# Reshaping a minibinder against bacterial HU

We begin with a helical minibinder of 92 residues that has no dependable predicted position on its target, the bacterial DNA-binding protein HU. Nothing here is measured by experiment: structures and binding effects alike are computational predictions.

Here is the target: MKKLDFIKALANQLSMGQDVTGKFLDGAISLISSELKKGEEINITWFGVFKVSNRAARNGINPKTKEAIKIPASKSPAFKAWKTFKEAIK

And here is the starting design: DEIDKAFPALLKKSDKVVKKLEKNPGDRKLIVELTIIFIELIMILIAVNKDSSSSGDDDSSSSSSARRTARVAEIKKHIVSLAEIIVKYLKK

Structure prediction before any mutation:
Amino acid sequence: MKKLDFIKALANQLSMGQDVTGKFLDGAISLISSELKKGEEINITWFGVFKVSNRAARNGINPKTKEAIKIPASKSPAFKAWKTFKEAIK
Amino acid sequence: DEIDKAFPALLKKSDKVVKKLEKNPGDRKLIVELTIIFIELIMILIAVNKDSSSSGDDDSSSSSSARRTARVAEIKKHIVSLAEIIVKYLKK
Repeated sequence: MKKLDFIKALANQLSMGQDVTGKFLDGAISLISSELKKGEEINITWFGVFKVSNRAARNGINPKTKEAIKIPASKSPAFKAWKTFKEAIK
Repeated sequence: DEIDKAFPALLKKSDKVVKKLEKNPGDRKLIVELTIIFIELIMILIAVNKDSSSSGDDDSSSSSSARRTARVAEIKKHIVSLAEIIVKYLKK
């Protein structure tokens, strides 16, 4: 299911216009992105938590040269589902 | 069950946030709160529909079905109202 198909399905489920639904979806995605960028979490009851997964800097080895290399710390978005959401998709 | 408790709480919370947002239309934190409440209301709507589909049907369920239909309609009405408010203030 692509984004446009999702918007149509959601609009139909809620009895809302597709234009309003699409603007809401874009806004919600933007808000999630900006909150995670600030290091905040978004907890949606019965659904899940959008959060930042931090990976510490670590050492590695270049397998070709055998040289030690430093792998920098990184951040990535993550999602942890509530139990209720896990049960809903069984 | 928890749905009967959660819907009035979310409704009350959304009314407070909307009132604050009217005083501070550019407050991004309030828009975030309202968006979360909107999605949580959708989760309640889904749970209400799932409960009705998991129950066996009989004559006594007709009264329960009417009450569930009224709850669904009320939840949908509030969801639509919040969606319009959120989109209005997101344009700012």

Every substitution is in the binder, and each trial is compared with the running best.

## Trial 1: Positions 83 and 84

First come Ala83 to Ile and Glu84 to Tyr, in helix 3, where neither old residue has contacts we can trust. When the pair is modeled, the complex is stabilized, and both carry forward.

Ile83 lies against target Met16 and Phe24, and Tyr84 against target Met16 and Val20. Together, they probably give this greasy patch a nonpolar surface to meet.

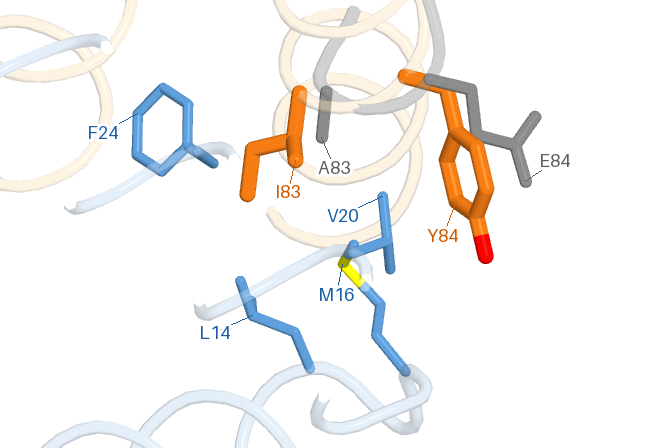
Ala83 to Ile and Glu84 to Tyr, with old side chains gray, new ones orange, and target Leu14, Met16, Val20 and Phe24 blue. Only one of the repeated predictions is pictured each time, with dashes for its possible hydrogen bonds; the discussion ignores those that don't recur across predictions.

## Trial 2: Positions 44, 87 and 90

Next, take Ile44 to Ala, Val87 to Glu and Leu90 to Ala. On the target, the old residues meet, respectively, Trp46; Val20, Lys23 and Phe24; and Gly27 and Leu31. My guess, from the predictions, is that binding weakens greatly.

The binder loses its defined position, plausibly because two hydrophobic side chains shrink while a charge enters a largely nonpolar patch.

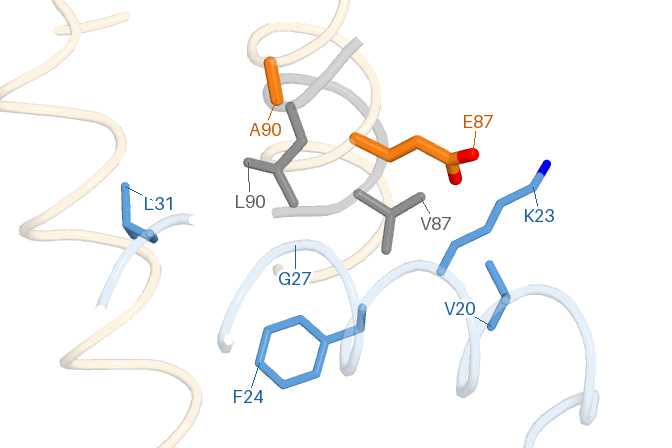
Val87 to Glu and Leu90 to Ala, with target Val20, Lys23, Phe24, Gly27 and Leu31.

## Trial 3: Positions 83, 90 and 91

Now consider Ile83 to His, Leu90 to Ile and Lys91 to His. Ile83 covers target Met16 and Phe24, Leu90 meets target Gly27 and Leu31, and Lys91 sits near the target's similarly charged Lys23. Our calculations indicate that the set strongly disfavors complex formation.

No reliable arrangement emerges. Polar histidine may suit position 83 poorly, though the substitutions cannot be separated.

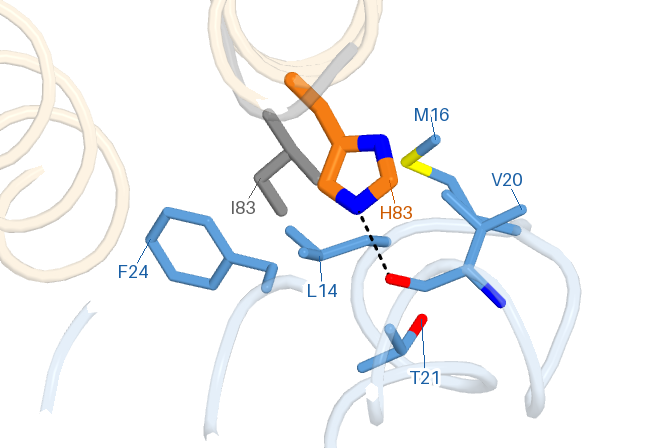
Ile83 to His, with target residues including Met16 and Phe24.

## Trial 4: Positions 3, 40 and 46

Here we have Ile3 to Leu, Glu40 to Asp and Ile46 to Arg. Ile3, in helix 1, touches target Trp46, while binder Ile46 grazes target Ala88. Glu40, in helix 2, rests against target Thr45 and Trp46, hydrogen-bonding to that threonine's backbone and side chain. When this is modeled, the complex is severely destabilized.

The placement becomes uncertain. Aspartate keeps the charge but may lack the reach for both bonds.

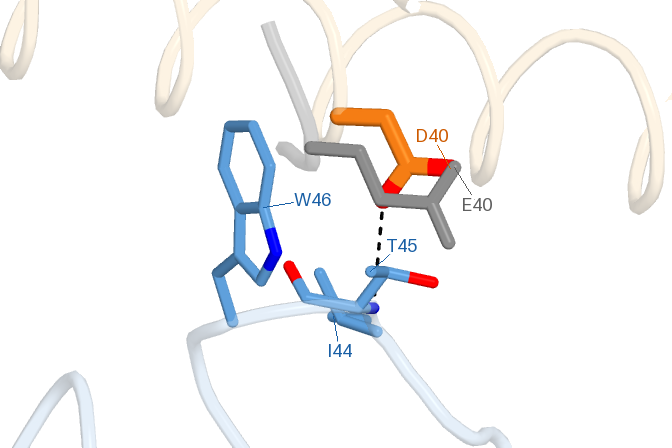
Glu40 to Asp, with target Ile44, Thr45 and Trp46.

## Trial 5: Positions 53 and 86

Take Ser53 to Ala and Ile86 to Val. Ser53 has no lasting target contact, and Ile86 touches target Phe24. My guess, following the model, is that binding strengthens, and both carry forward.

Val86 still meets target Phe24. Elsewhere, binder Ile3 gains target Thr84, binder Thr35 gains target Ala28, and binder Lys29 forms a salt bridge with target Glu35. Perhaps the smaller valine lets the binder settle closer, or alanine steadies helix 2.

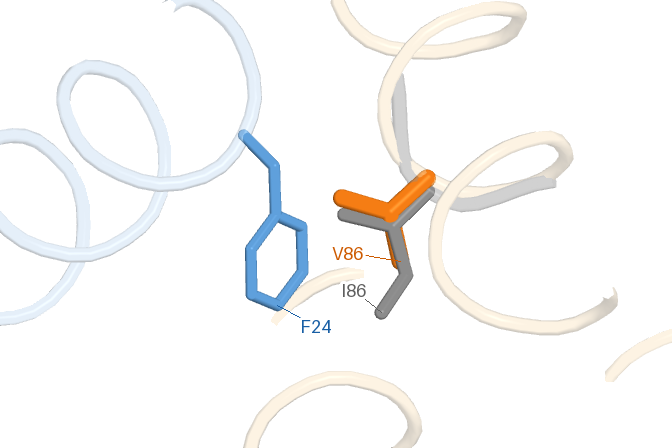
Ile86 to Val, beside target Phe24.

## Trial 6: Positions 39, 40 and 91

Next are Ile39 to Val, Glu40 to Ala and Lys91 to Ile. Ile39 contacts target Ile44 and Phe47, Glu40 bonds to target Thr45, and Lys91 neighbors target Lys23. Our calculations indicate that complex formation is heavily disfavored.

The model cannot place this binder securely. Lost packing and hydrogen bonds may outweigh any relief of charge repulsion.

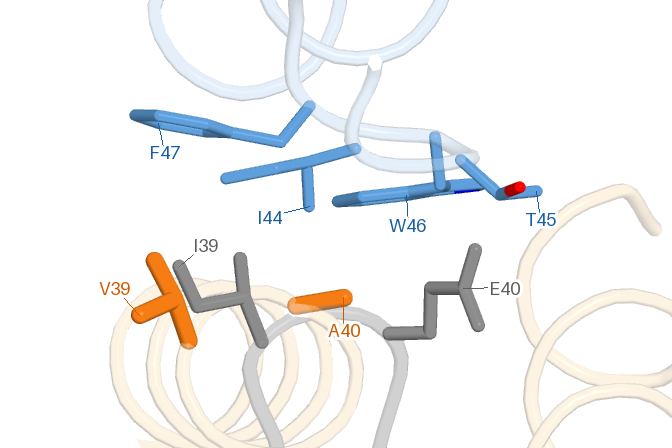
Glu40 to Ala and Ile39 to Val, with target Ile44 through Phe47.

## Trial 7: Positions 3, 40 and 76

Consider Ile3 to Val, Glu40 to Lys and Lys76 to Glu. Ile3 touches target Trp46 and Thr84, Glu40 bonds to target Thr45, and Lys76 bonds to the backbone of target Gln13. When these are modeled, the complex is greatly destabilized.

We get no trustworthy contacts. Either charge reversal could disrupt hydrogen bonding, since lysine donates where glutamate accepts.

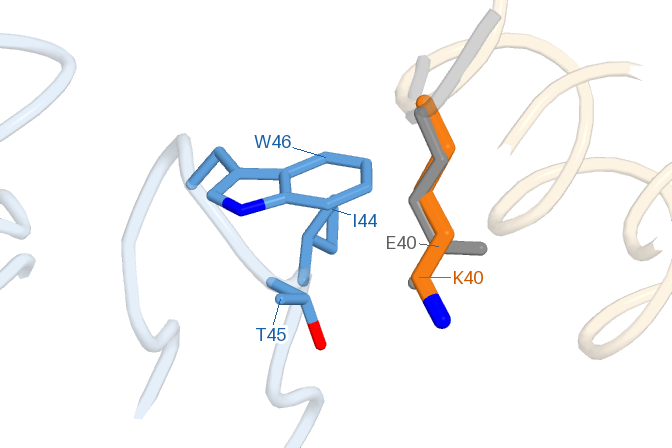
Glu40 to Lys, with target Ile44, Thr45 and Trp46.

## Trial 8: Positions 3 and 40

Ile3 to Asp and Glu40 to Ser change two residues that lean on target Trp46. My guess is that binding is much weaker, as the calculation predicts.

The binder finds no clear seat. A carboxylate and a small serine probably cover the indole ring poorly.

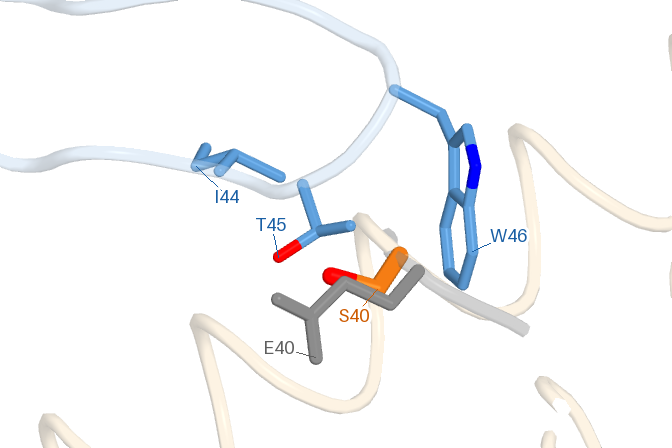
Glu40 to Ser, with target Ile44, Thr45 and Trp46.

## Trial 9: Positions 36 and 80

Now take Ile36 to Leu and Val80 to Ala. Ile36 lies on the target strand at Ile42 and Ile44, and Val80 on target Met16. Our calculations indicate that the pair strongly disfavors the complex.

The docking is unresolved. Alanine may be too short to reach target Met16, or leucine's branching may fit the strand badly.

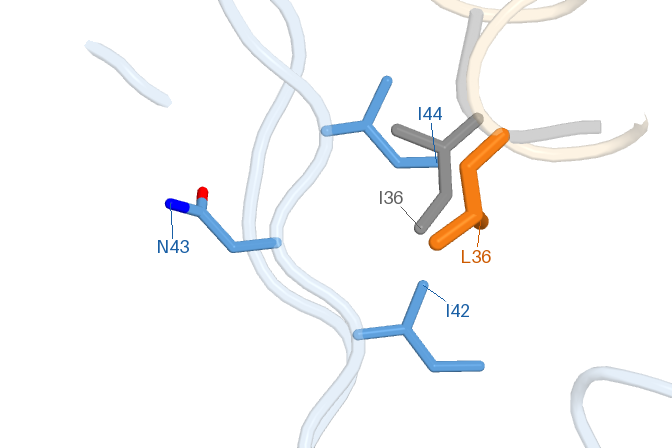
Ile36 to Leu, with target Ile42, Asn43 and Ile44.

## Trial 10: Positions 6, 40 and 80

Here come Ala6 to Gly, Glu40 to Ser and Val80 to Lys. The first two old residues touch target Trp46, and the third target Met16. When the set is modeled, the complex is destabilized.

Gly6 only brushes target Trp46. Ser40 keeps that ring contact and the bond to target Thr45's backbone, but loses the bond to its side chain. Lys80 reaches target Leu14 and Met16. The looser grip on the tryptophan's loop is the likely cost.

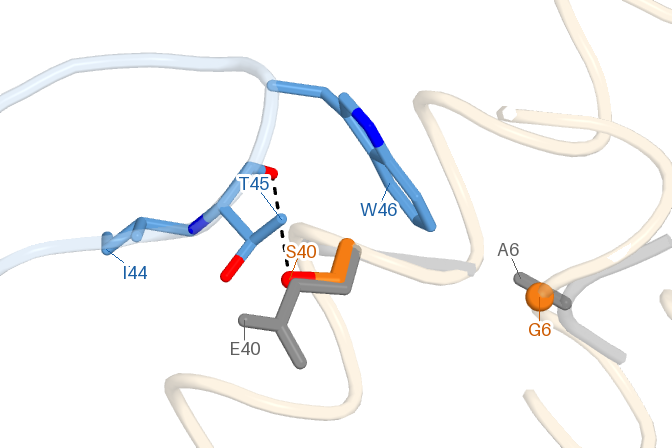
Glu40 to Ser and Ala6 to Gly, with target Ile44, Thr45 and Trp46.

## Trial 11: Positions 3 and 86

Next are Ile3 to Val and Val86 to Ala. Ile3 meets target Trp46 and Thr84, and Val86 meets target Phe24. My guess, on the computed evidence, is that binding weakens.

Ala86 retains its partner, but Val3 has no persistent contact, suggesting that position 3 needs more reach.

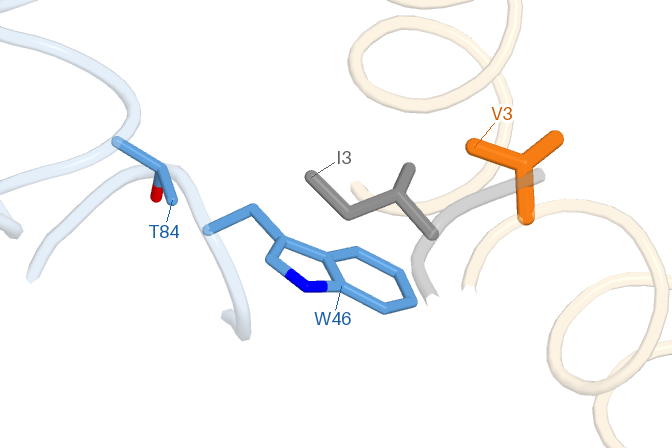
Ile3 to Val, with target Trp46 and Thr84.

## Trial 12: Positions 36 and 43

Consider Ile36 to His and Met43 to Leu. Ile36 covers target Ile42 and Ile44, while Met43 nestles among target Trp46, Phe47 and Phe85. Our calculations indicate that complex formation is far less favorable.

No convincing placement remains. Branched leucine may fit that aromatic cluster less well than flexible methionine, although histidine could also be responsible.

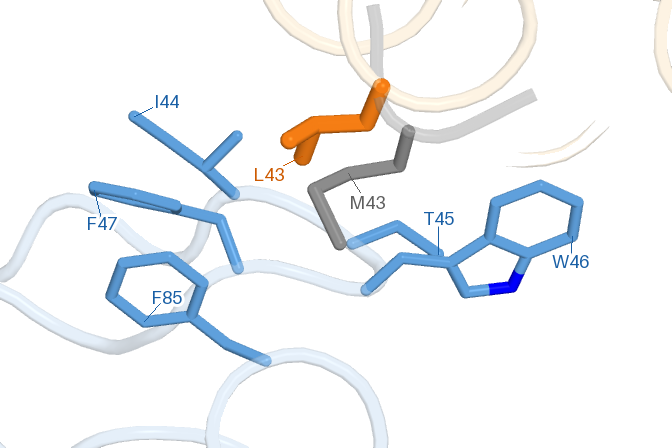
Met43 to Leu, with target residues including Trp46, Phe47 and Phe85.

## Trial 13: Positions 6 and 40

Ala6 to Trp and Glu40 to Asn both replace residues touching target Trp46. When they are modeled, the complex is sharply destabilized.

The new contacts cannot be read reliably. The added ring may crowd the loop, and asparagine may not reproduce glutamate's bonds.

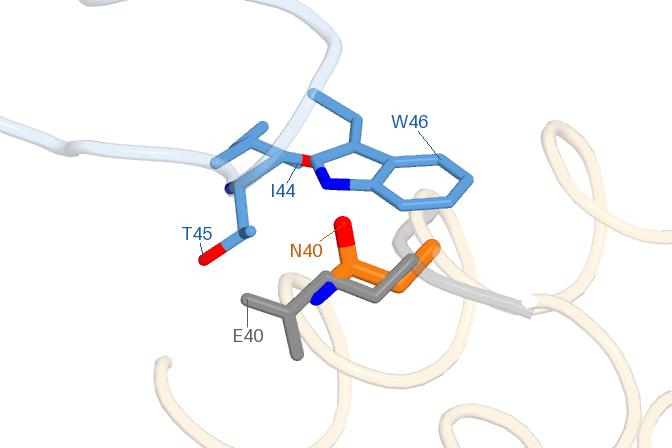
Glu40 to Asn, with target Ile44, Thr45 and Trp46.

## Trial 14: Positions 40 and 87

Take Glu40 to Ile and Val87 to Phe. Glu40 bonds to target Thr45, and Val87 sits among target Val20, Lys23 and Phe24. My guess, given the prediction, is a large loss of binding.

The binder's position is again doubtful. Isoleucine's side chain cannot hydrogen-bond, and phenylalanine may be too bulky against the target helix.

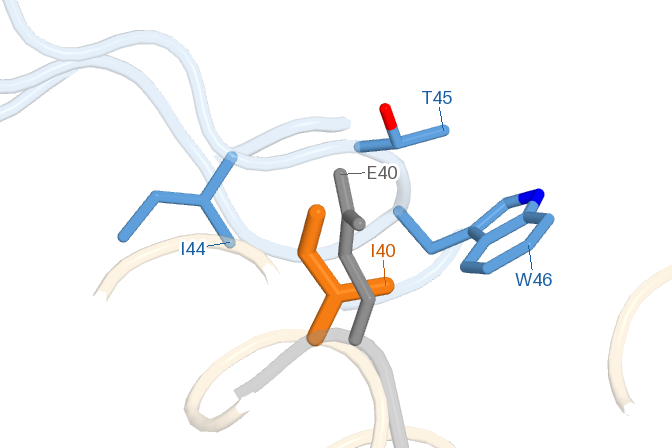
Glu40 to Ile, laid onto the earlier design's pose, with target Ile44, Thr45 and Trp46.

## Trial 15: Positions 31 and 43

Now we have Ile31 to Val and Met43 to Tyr. Binder Ile31 touches target Leu31, and Met43 touches target Trp46, Phe47 and Phe85. Our calculations indicate that the pair greatly disfavors complex formation.

Val31 scarcely reaches its partner, and Tyr43 keeps only target Trp46. Binder Ile3 also loses its contacts, and binder Lys29 its salt bridge. Perhaps the rigid ring cannot enter methionine's space and shifts the binder.

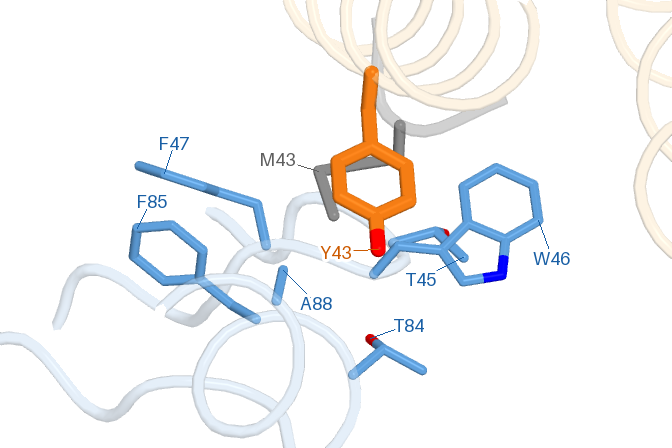
Met43 to Tyr, with target residues including Trp46, Phe47 and Phe85.

## Trial 16: Positions 36, 79 and 80

Next are Ile36 to Lys, Ile79 to Ala and Val80 to Lys. Ile36 touches target Ile42 and Ile44, Ile79 target Leu14, and Val80 target Met16. When these are modeled, the complex is stabilized, and all three carry forward.

Both lysines preserve the packing and add backbone hydrogen bonds, Lys36 to target Asn43 and Lys80 to target Ser15. Ala79 has no regular contact. Binder Phe38 gains target Leu14 and binder Thr35 gains target Phe24, while binder Ile3 and Val32 lose target Thr84 and Glu35, respectively. Lysine's nonpolar stem and bonding tip plausibly suit these sites, but no single substitution can take the credit.

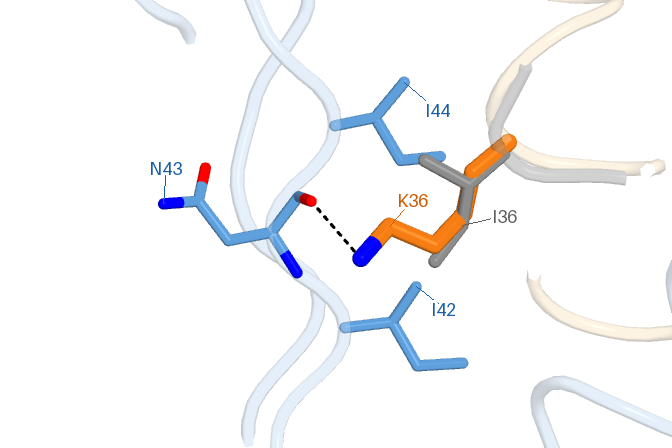
Ile36 to Lys, with target Ile42, Asn43 and Ile44.

## Trial 17: Positions 38 and 40

Consider Phe38 to Leu and Glu40 to His. Phe38 spans target Leu14 and Phe24, and Glu40 bonds to target Thr45. My guess, from the modeling, is that binding becomes far weaker.

No firm arrangement survives. Less nonpolar surface and altered hydrogen bonding could both contribute.

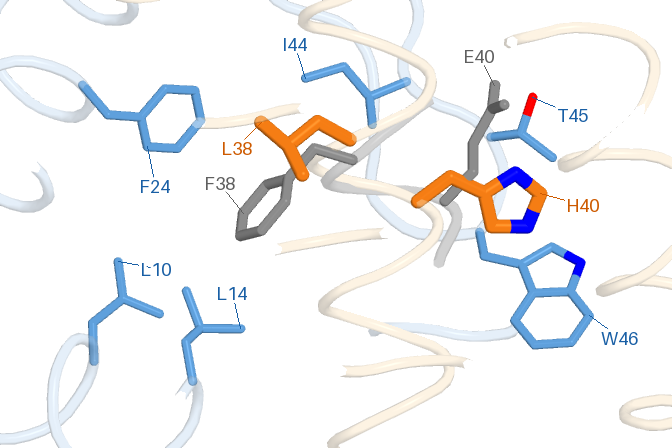
Glu40 to His and Phe38 to Leu, with target residues including Leu14, Phe24, Thr45 and Trp46.

## Trial 18: Positions 1 and 71

Take Asp1 to Ser, at the amino terminus, and Arg71 to Leu, in helix 3. Neither old residue consistently touches the target. Our calculations indicate that the pair favors complex formation, and both carry forward.

Neither new residue holds a target contact, so the contacts do not explain this gain.

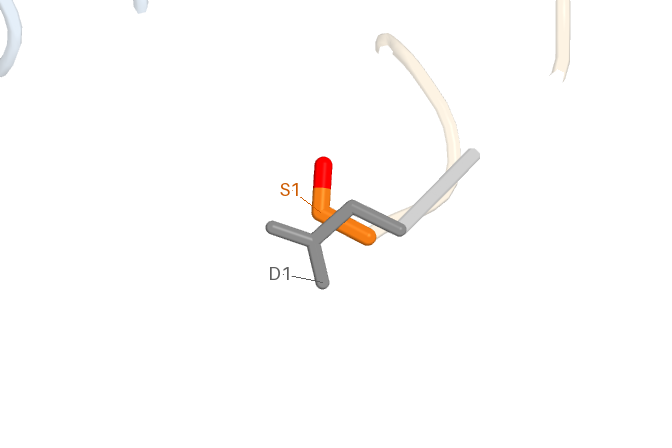
Asp1 to Ser, with no target residue close enough to draw.

## What this target wants

The best design overall comes from trial 18. It keeps the substitutions of trials 1, 5, 16 and 18, has a confidently modeled interface, and is predicted to bind far better than the start.

Here is its sequence: SEIDKAFPALLKKSDKVVKKLEKNPGDRKLIVELTKIFIELIMILIAVNKDSASSGDDDSSSSSSARRTALVAEIKKHAKSLIYIVVKYLKK

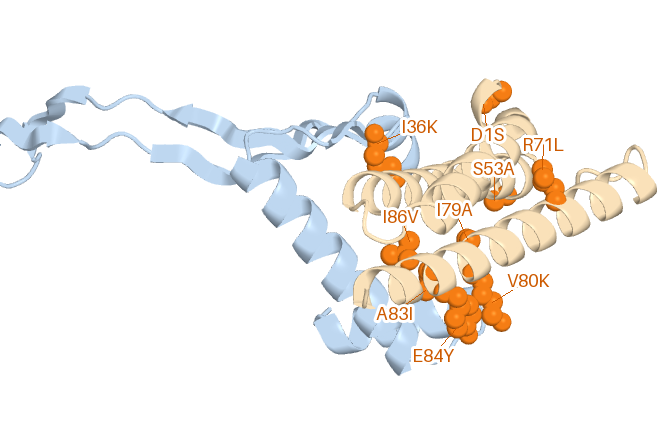
The whole final complex, with the target pale blue, the binder pale orange, and side chains that differ from the start as orange spheres.

The predictions favor covering two hydrophobic regions. The target's Leu14, Met16, Val20, Phe24 and Leu31 take nonpolar or aromatic side chains: binder Ile83, Tyr84, Val86, Val87 and Leu90 from helix 3, with Ile31 and Phe38 from helix 2. Around target Trp46, Phe47 and Phe85, they favor a flexible binder Met43, isoleucines at 3, 39 and 44, and a small Ala6.

They also favor long polar side chains that both pack and hydrogen-bond: binder Glu40 at target Thr45, and binder Lys36 and Lys80 along the target backbone. Every trial replacing Glu40 fares worse, although none changes it alone.

Since the substitutions all come in groups, the cautions are inferences too. The predictions argue against replacing binder Glu40 or Met43, trimming side chains around target Trp46, putting polar groups at binder positions 83 and 87, and placing large rings at 6 or 87.